A binder for this site on the transcriptional antiterminator NusG from Kineothrix alysoides faced a problem of mixed chemistry. The surface was a helix and its neighboring loops, where isoleucine and leucine side chains lay among glutamates and lysines. Covering the nonpolar groups would exclude water favorably, but nearby charges would still need solvent or a polar partner.

The target sequence was: MFWGCMMNNYYVLFVKTGYEESIVRRVKGMIDPNILLPFMPYKEKIFLYKGSRILKLELCFPGYIFIETKLSPEIFILEISTIFKQNGWKFSIVNYGSKNDIVIHKEDRELLLKMLNNQFCIEQSKGFIVGDKIRVKTGALVGRESLIRKVNRHKREALIELDFMGGKRQIIVALEILEKV

The starting design, a 63-residue minibinder, was: DEEEERWKQVFKMVELHVKAMDRGNKELESKLAKLVRKFAEAKSPEEREKIFEEAKEAYKELS

Backbone model:
Amino acid sequence: MFWGCMMNNYYVLFVKTGYEESIVRRVKGMIDPNILLPFMPYKEKIFLYKGSRILKLELCFPGYIFIETKLSPEIFILEISTIFKQNGWKFSIVNYGSKNDIVIHKEDRELLLKMLNNQFCIEQSKGFIVGDKIRVKTGALVGRESLIRKVNRHKREALIELDFMGGKRQIIVALEILEKV
Amino acid sequence: DEEEERWKQVFKMVELHVKAMDRGNKELESKLAKLVRKFAEAKSPEEREKIFEEAKEAYKELS
Repeated sequence: MFWGCMMNNYYVLFVKTGYEESIVRRVKGMIDPNILLPFMPYKEKIFLYKGSRILKLELCFPGYIFIETKLSPEIFILEISTIFKQNGWKFSIVNYGSKNDIVIHKEDRELLLKMLNNQFCIEQSKGFIVGDKIRVKTGALVGRESLIRKVNRHKREALIELDFMGGKRQIIVALEILEKV
Repeated sequence: DEEEERWKQVFKMVELHVKAMDRGNKELESKLAKLVRKFAEAKSPEEREKIFEEAKEAYKELS
């Protein structure tokens, strides 16, 4: 059995909104993703167009880049500062209220990763309303119904609230209620 | 306290490294990067303090 399963560290950078994709693409071209993997969480959004459903992707957290790496905080700070300086990019490292608290805590990491598929995307959820309760059957919200604060059945959306990185975050994600029993 | 001091030291060392980059001082840039890597491997506050002092001295001498 796999023991000493070393979890990679996860860091978050704040960058200029609109530059996330170009920065991630450039970093992927500069560094082996097995050493430092930048990514941006996406979410599915459903549109109705001429009777058909169209699925599009939106950023969950505009202005934020996530980084998965085995690098220790010291080496991470050195490497990311060097890369961003070389490219003339401005950034800050997101923390929990103290500069020395920059590694995403286990609970936040687990919540994020369980909601994201292997393409770093919060997939559409589908479920039912049974009495007063929502039961999610498929998608990112399976087992996480307690995060749901509001449902808009017409728009096929749910407002969820996360405790993440020391604050409450509200995200609109795709949720289709297939039937009310 | 010990963790807070460790972080202050690494942030300062990286600040010096970035300043060396701004000045085009490749020798200092390389030395400071090596010292940060050595700092990350250090196993005691005393060892980290010695490395931090070495980084500050290198900056004074080579900048």

Two binder helices faced the site, and each mutant was compared with the incumbent, the best design up to that point. All structures and outcomes were computed, and none was confirmed by experiment.

## Mutant 1: V18L

Val18, on the binder's first helix, rested against the target's Lys85. Put simply, V18L was predicted to make the binder stick more tightly, and the mutant became the incumbent. Leu18 kept the Lys85 contact and also reached Ser81. Its extra carbon probably let it cover more of the target helix.

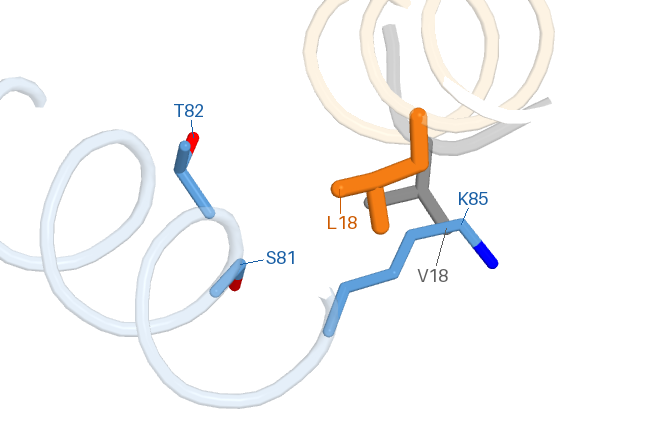
V18L beside the target's Ser81, Thr82 and Lys85, with the old side chain gray, the new one orange and target residues blue. These views use one predicted model apiece and draw its polar contacts as dashes; the text goes by what most predictions agree on, which may be fewer bonds.

## Mutant 2: M21G

Met21, a turn farther along, lay across the target's Thr82, Lys85 and Gln86. Against the incumbent, M21G gave weaker predicted binding and was discarded. Gly21 made no lasting contact with the target. Even polar residues offer carbon atoms to pack against, and losing that packing, perhaps compounded by glycine's poor helix propensity, was the likely cost.

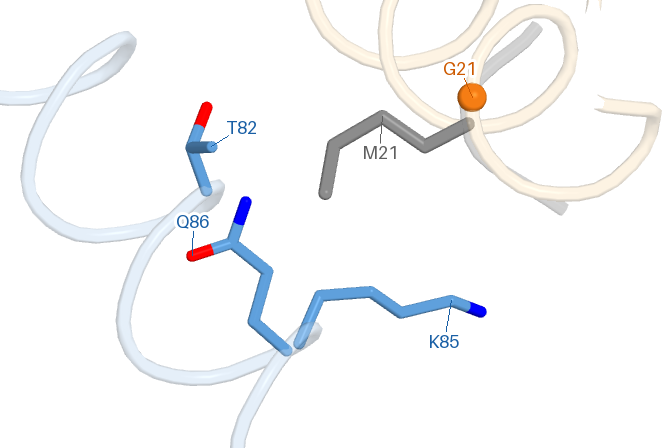
M21G with the target's Thr82, Lys85 and Gln86.

## Mutant 3: A40M

Ala40, on the binder's second helix, sat against the target's Glu74 and Ile75. The binder bearing A40M badly underperformed the incumbent in the prediction and was dropped. It could not be placed on the target with confidence, so its contacts were unknown. Plausibly, a space that suited a methyl group could not hold methionine.

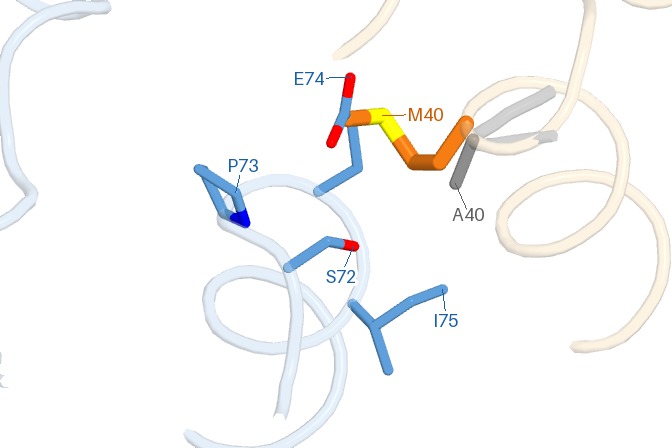
A40M, laid onto the earlier design's pose, near the target's Pro73, Glu74 and Ile75.

## Mutant 4: F11Y and R37Y

The binder's Phe11 contacted the target's Ile77 and Lys99, while its Arg37 touched Ile75 and formed a salt bridge with Glu79. When introduced together, F11Y and R37Y improved predicted binding, and both were carried forward.

Tyr11 preserved the packing and added a hydrogen bond to the backbone of Lys99. Tyr37 touched both Ile75 and Leu78 and replaced the salt bridge with a hydrogen bond to Glu79. A nonpolar ring tipped with a hydroxyl seemed suited to such mixed surroundings, but the gain could not be assigned to either substitution.

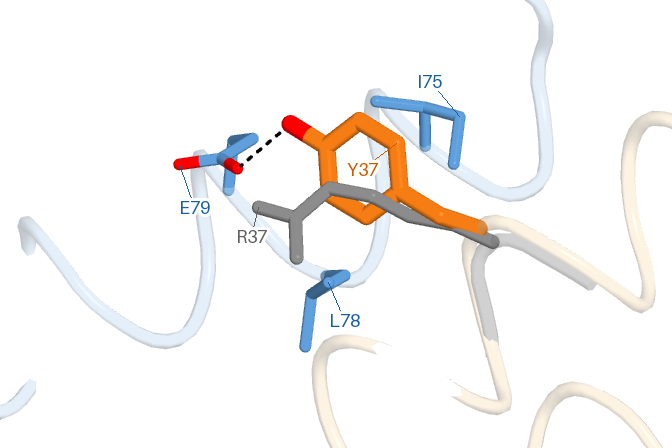
R37Y with the target's Ile75, Leu78 and Glu79.

## Mutant 5: V14S and H17S

In the middle of the first helix, Val14 covered the target's Ile77 and Leu78, and His17 also met Leu78. Put simply, V14S with H17S was predicted to loosen binding greatly, so the incumbent stayed. Both serines merely grazed their former partners, although the binder's Met21 gained contact with Gln86. Small polar side chains probably left the hydrophobic center poorly covered, though each substitution's share was unknown.

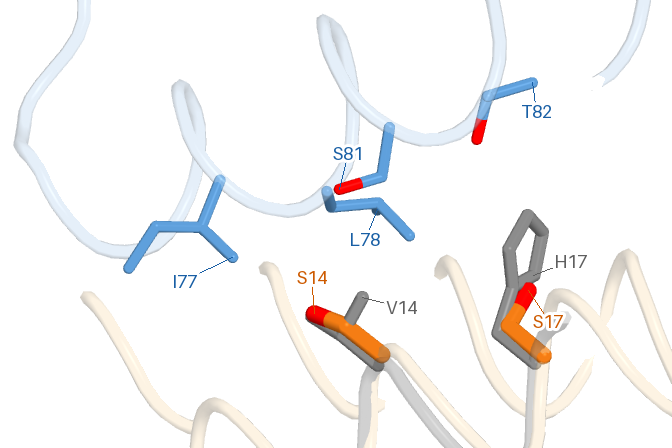
V14S and H17S near the target's Ile77, Leu78, Ser81 and Thr82.

## Mutant 6: A33R

Ala33, on the second helix, scarcely reached the target's Leu78. Compared with the incumbent, A33R gave stronger predicted binding and took its place. Arg33 formed a salt bridge with the target's Glu79, and packing was gained between the binder's Met21 and Gln86 and between its Asp22 and Lys85. The long cation probably helped by giving Glu79 a charged partner again, from a position that had contributed little.

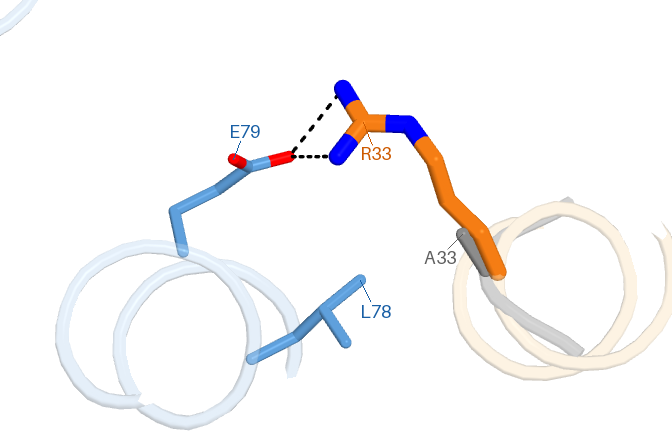
A33R with the target's Leu78 and Glu79.

## Mutant 7: E3D

Glu3, near the binder's amino terminus, only brushed the target's Asn100. The binder bearing E3D was predicted to perform like the incumbent and was not retained. Asp3 was equally remote, so shortening this peripheral acid apparently changed little.

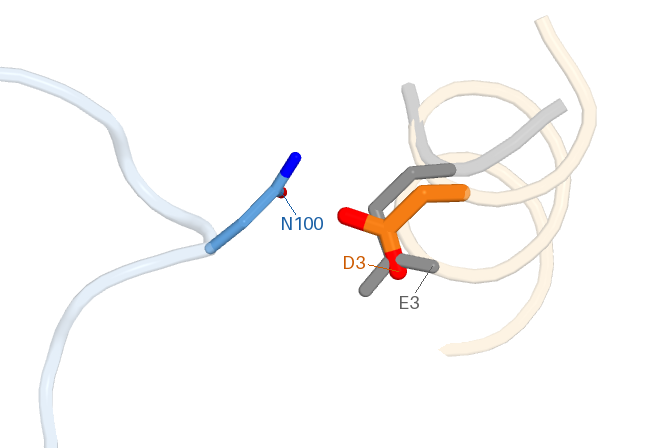
E3D near the target's Asn100.

## Mutant 8: Y11E

The binder's Tyr11 lay against the target's Ile77 and Lys99 and hydrogen-bonded to the latter's backbone. When introduced, Y11E had essentially no effect on predicted binding, and tyrosine was kept.

Glu11 made little contact with either residue, and the binder's Ala40 lost Glu74. However, the binder's Trp7 took over the hydrogen bond to the Lys99 backbone and gained packing against Lys99 and Ile102. This neighbor may have compensated for the missing ring.

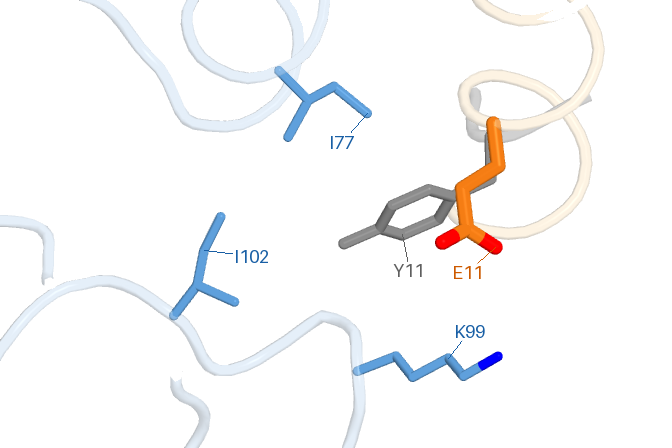
Y11E with the target's Ile77, Lys99 and Ile102.

## Mutant 9: Y11I and D22E

Tyr11, with its contacts to the target's Ile77 and Lys99, was now changed along with the binder's Asp22, which packed and formed a salt bridge with Lys85. Put simply, Y11I with D22E left the binder predicted to stick much as before, and neither was adopted.

Ile11 held Ile77 but not Lys99, the binder's Trp7 lost Glu74, and Glu22 reproduced the aspartate's interactions. Unless opposing effects cancelled, the tyrosine's hydrogen bond was dispensable and either acid could serve Lys85.

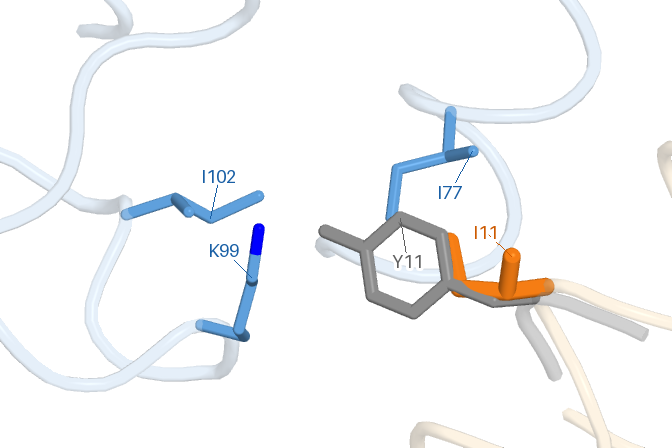
Y11I with the target's Ile77, Lys99 and Ile102.

## Mutant 10: E3K

E3K reversed the charge of the binder's Glu3, at the fringe of the target's Asn100. Relative to the incumbent, predicted binding was equivalent, and glutamate stayed. Lys3 likewise hardly met Asn100, suggesting that this position was too far out for its charge to matter.

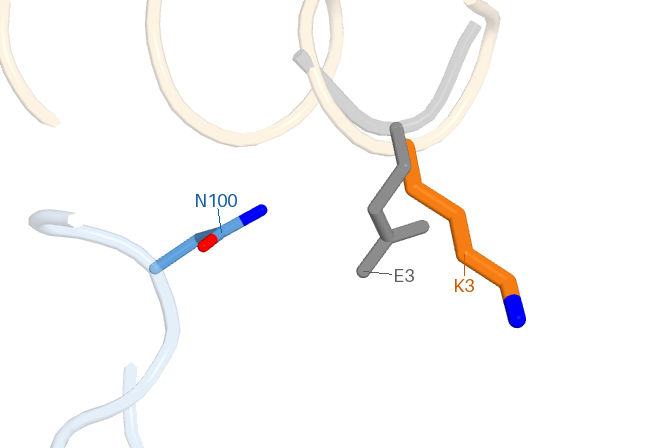
E3K near the target's Asn100.

## Mutant 11: Y11L and L18F

These substitutions replaced the binder's Tyr11, which met the target's Ile77 and Lys99, and its Leu18, which met Ser81 and Lys85. The binder bearing Y11L and L18F fell far short of the incumbent in predicted binding and was rejected.

Leu11 touched only Ile77, while Phe18 kept the leucine's partners. Elsewhere, the binder's Trp7 lost Glu74, and both His17 and Met21 lost Thr82. Because position 11 had tolerated other residues, the bulky ring at 18 was the likelier cause, although this pair alone could not establish that.

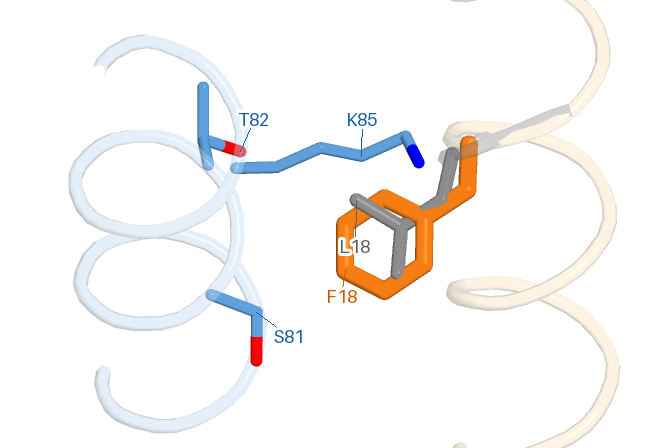
L18F with the target's Ser81, Thr82 and Lys85.

## Mutant 12: Y37R

The binder's Tyr37 covered the target's Ile75 and Leu78 and hydrogen-bonded to Glu79. When the original arginine was restored, Y37R had no appreciable effect on predicted binding, so tyrosine remained. Arg37 kept Ile75, gave up Leu78 and regained its salt bridge, while the binder's Asp22 lost packing with Lys85. With Arg33 present, ring packing and charge pairing appeared to be worth about the same here.

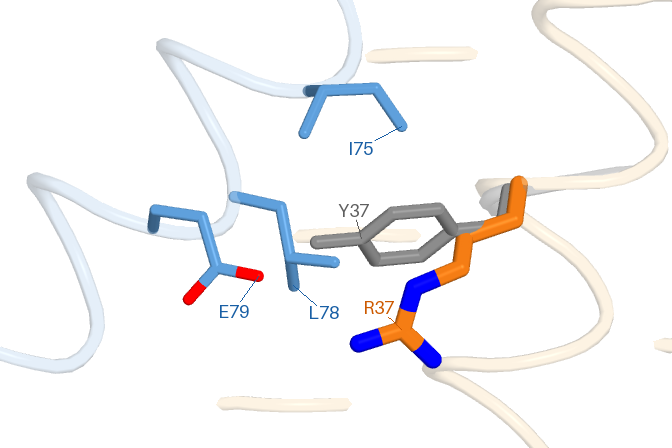
Y37R with the target's Ile75, Leu78 and Glu79.

## Mutant 13: W7K and Y11M

The binder's Trp7 spanned the target's Pro73, Glu74, Ile77 and Asn100, a turn from Tyr11 and its partners Ile77 and Lys99. Put simply, W7K with Y11M was predicted to make the binder stick far less tightly, and both were discarded.

Lys7 touched only Asn100, hydrogen-bonding to its backbone, and Met11 touched only Ile77. The binder's Met21, Asp22 and Ala40 also lost packing with Gln86, Lys85 and Glu74, respectively. Removal of the broad indole ring probably did most of the damage, perhaps worsened by losing both aromatics at once, but W7K was not tested alone.

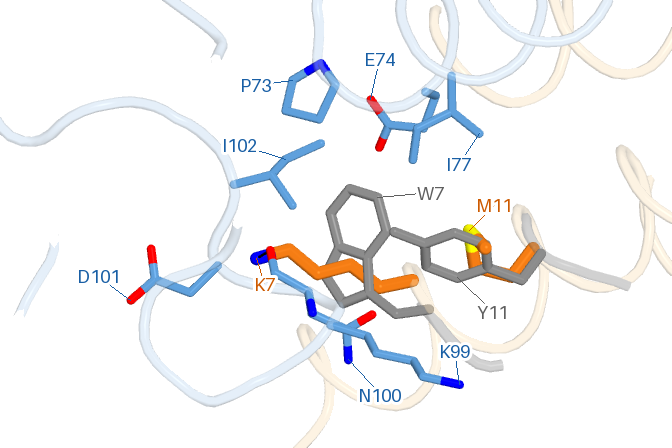
W7K and Y11M with the target's Pro73, Glu74, Ile77, Lys99 and Asn100.

## Mutant 14: R6Q

Arg6, early in the binder's first helix, formed a salt bridge with the target's Glu74. Set against the incumbent, R6Q was equivalent in predicted binding and was not carried forward. Gln6 hydrogen-bonded to the same glutamate, so a neutral donor apparently sufficed.

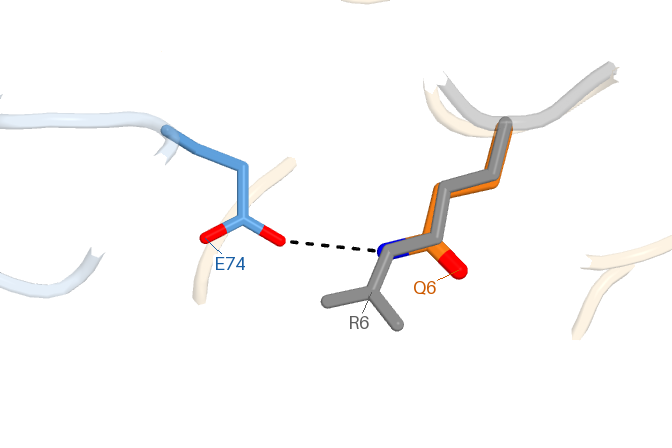
R6Q with the target's Glu74.

## Mutant 15: L18F

The binder's Leu18, lying against the target's Ser81 and Lys85, was now changed to phenylalanine on its own. The binder bearing L18F was predicted to underperform the incumbent by a wide margin and was rejected.

Phe18 still touched both residues, while the binder's Met21 lost Gln86 and its Asp22 lost packing with Lys85. This substitution was therefore enough to produce a large loss like that of mutant 11. The rigid ring may have fitted poorly between the helices, though the contacts did not reveal a clear cause.

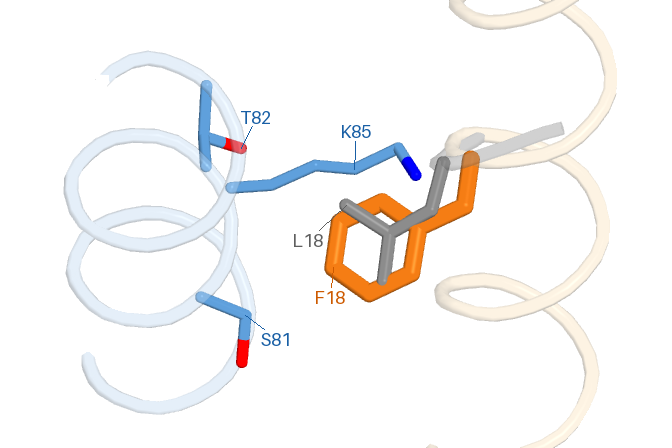
L18F alone, with the target's Ser81, Thr82 and Lys85.

## Mutant 16: L18V

L18V returned the binder's Leu18, the partner of the target's Ser81 and Lys85, to valine. When introduced, it left predicted binding about the same, and leucine was kept.

Val18 touched only Lys85, and Met21 and Asp22 lost the same packing as in mutant 15, so those losses could hardly explain the phenylalanine penalty. The advantage of leucine seen in mutant 1 did not reappear in this background, and the contacts did not show why.

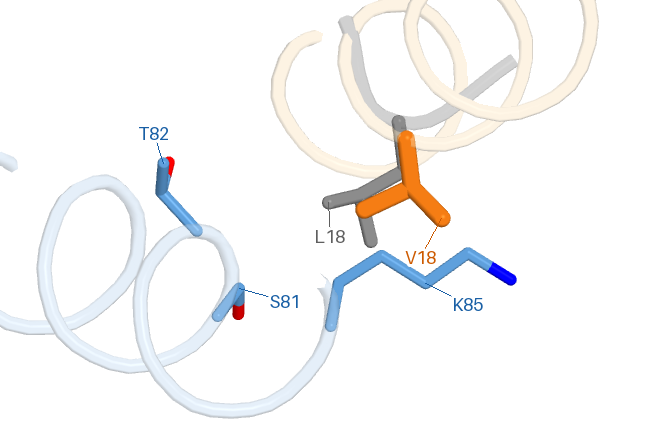
L18V with the target's Ser81, Thr82 and Lys85.

## What the target asked of a binder

The best design was mutant 6, which carried F11Y, V18L, A33R and R37Y. Its interface was modelled with confidence, and it was predicted to bind far better than the starting design.

Its sequence was: DEEEERWKQVYKMVELHLKAMDRGNKELESKLRKLVYKFAEAKSPEEREKIFEEAKEAYKELS

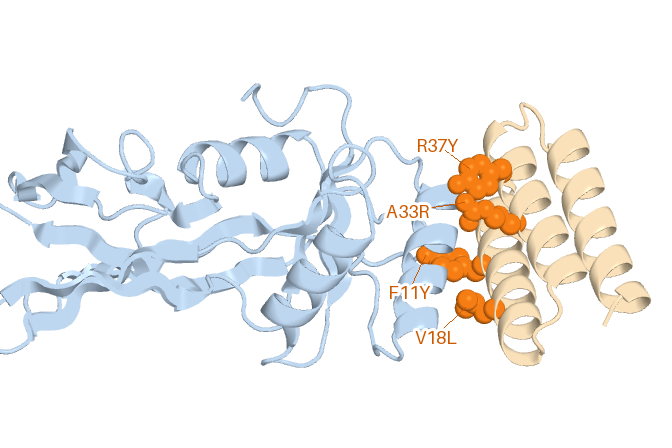
The final complex, with the target pale blue, the binder pale orange and side chains that differ from the start as orange spheres.

The predictions favored a continuous strip of packing along the target helix. On the binder, this meant a large aromatic at position 7 over the target's Pro73 and Ile77, Val14 and His17 over its Ile77 and Leu78, and Met21 against its Thr82, Lys85 and Gln86. The evidence for positions 7, 14 and 17 came only from paired substitutions, and the binder's Val10 and Val36 contributed contacts but were never varied. Position 18 was best served by a branched aliphatic residue, and position 40 by the small alanine.

Around this strip, the predictions favored arginine at binder position 33 to pair with the target's Glu79. They allowed tyrosine or arginine at 37, arginine or glutamine at 6, apparently either acid at 22, either charge at 3, and some variety at 11 while Trp7 was present. The changes to avoid were bulk at 40, phenylalanine at 18, glycine at 21, serines at 14 and 17 together, and loss of both aromatics at 7 and 11.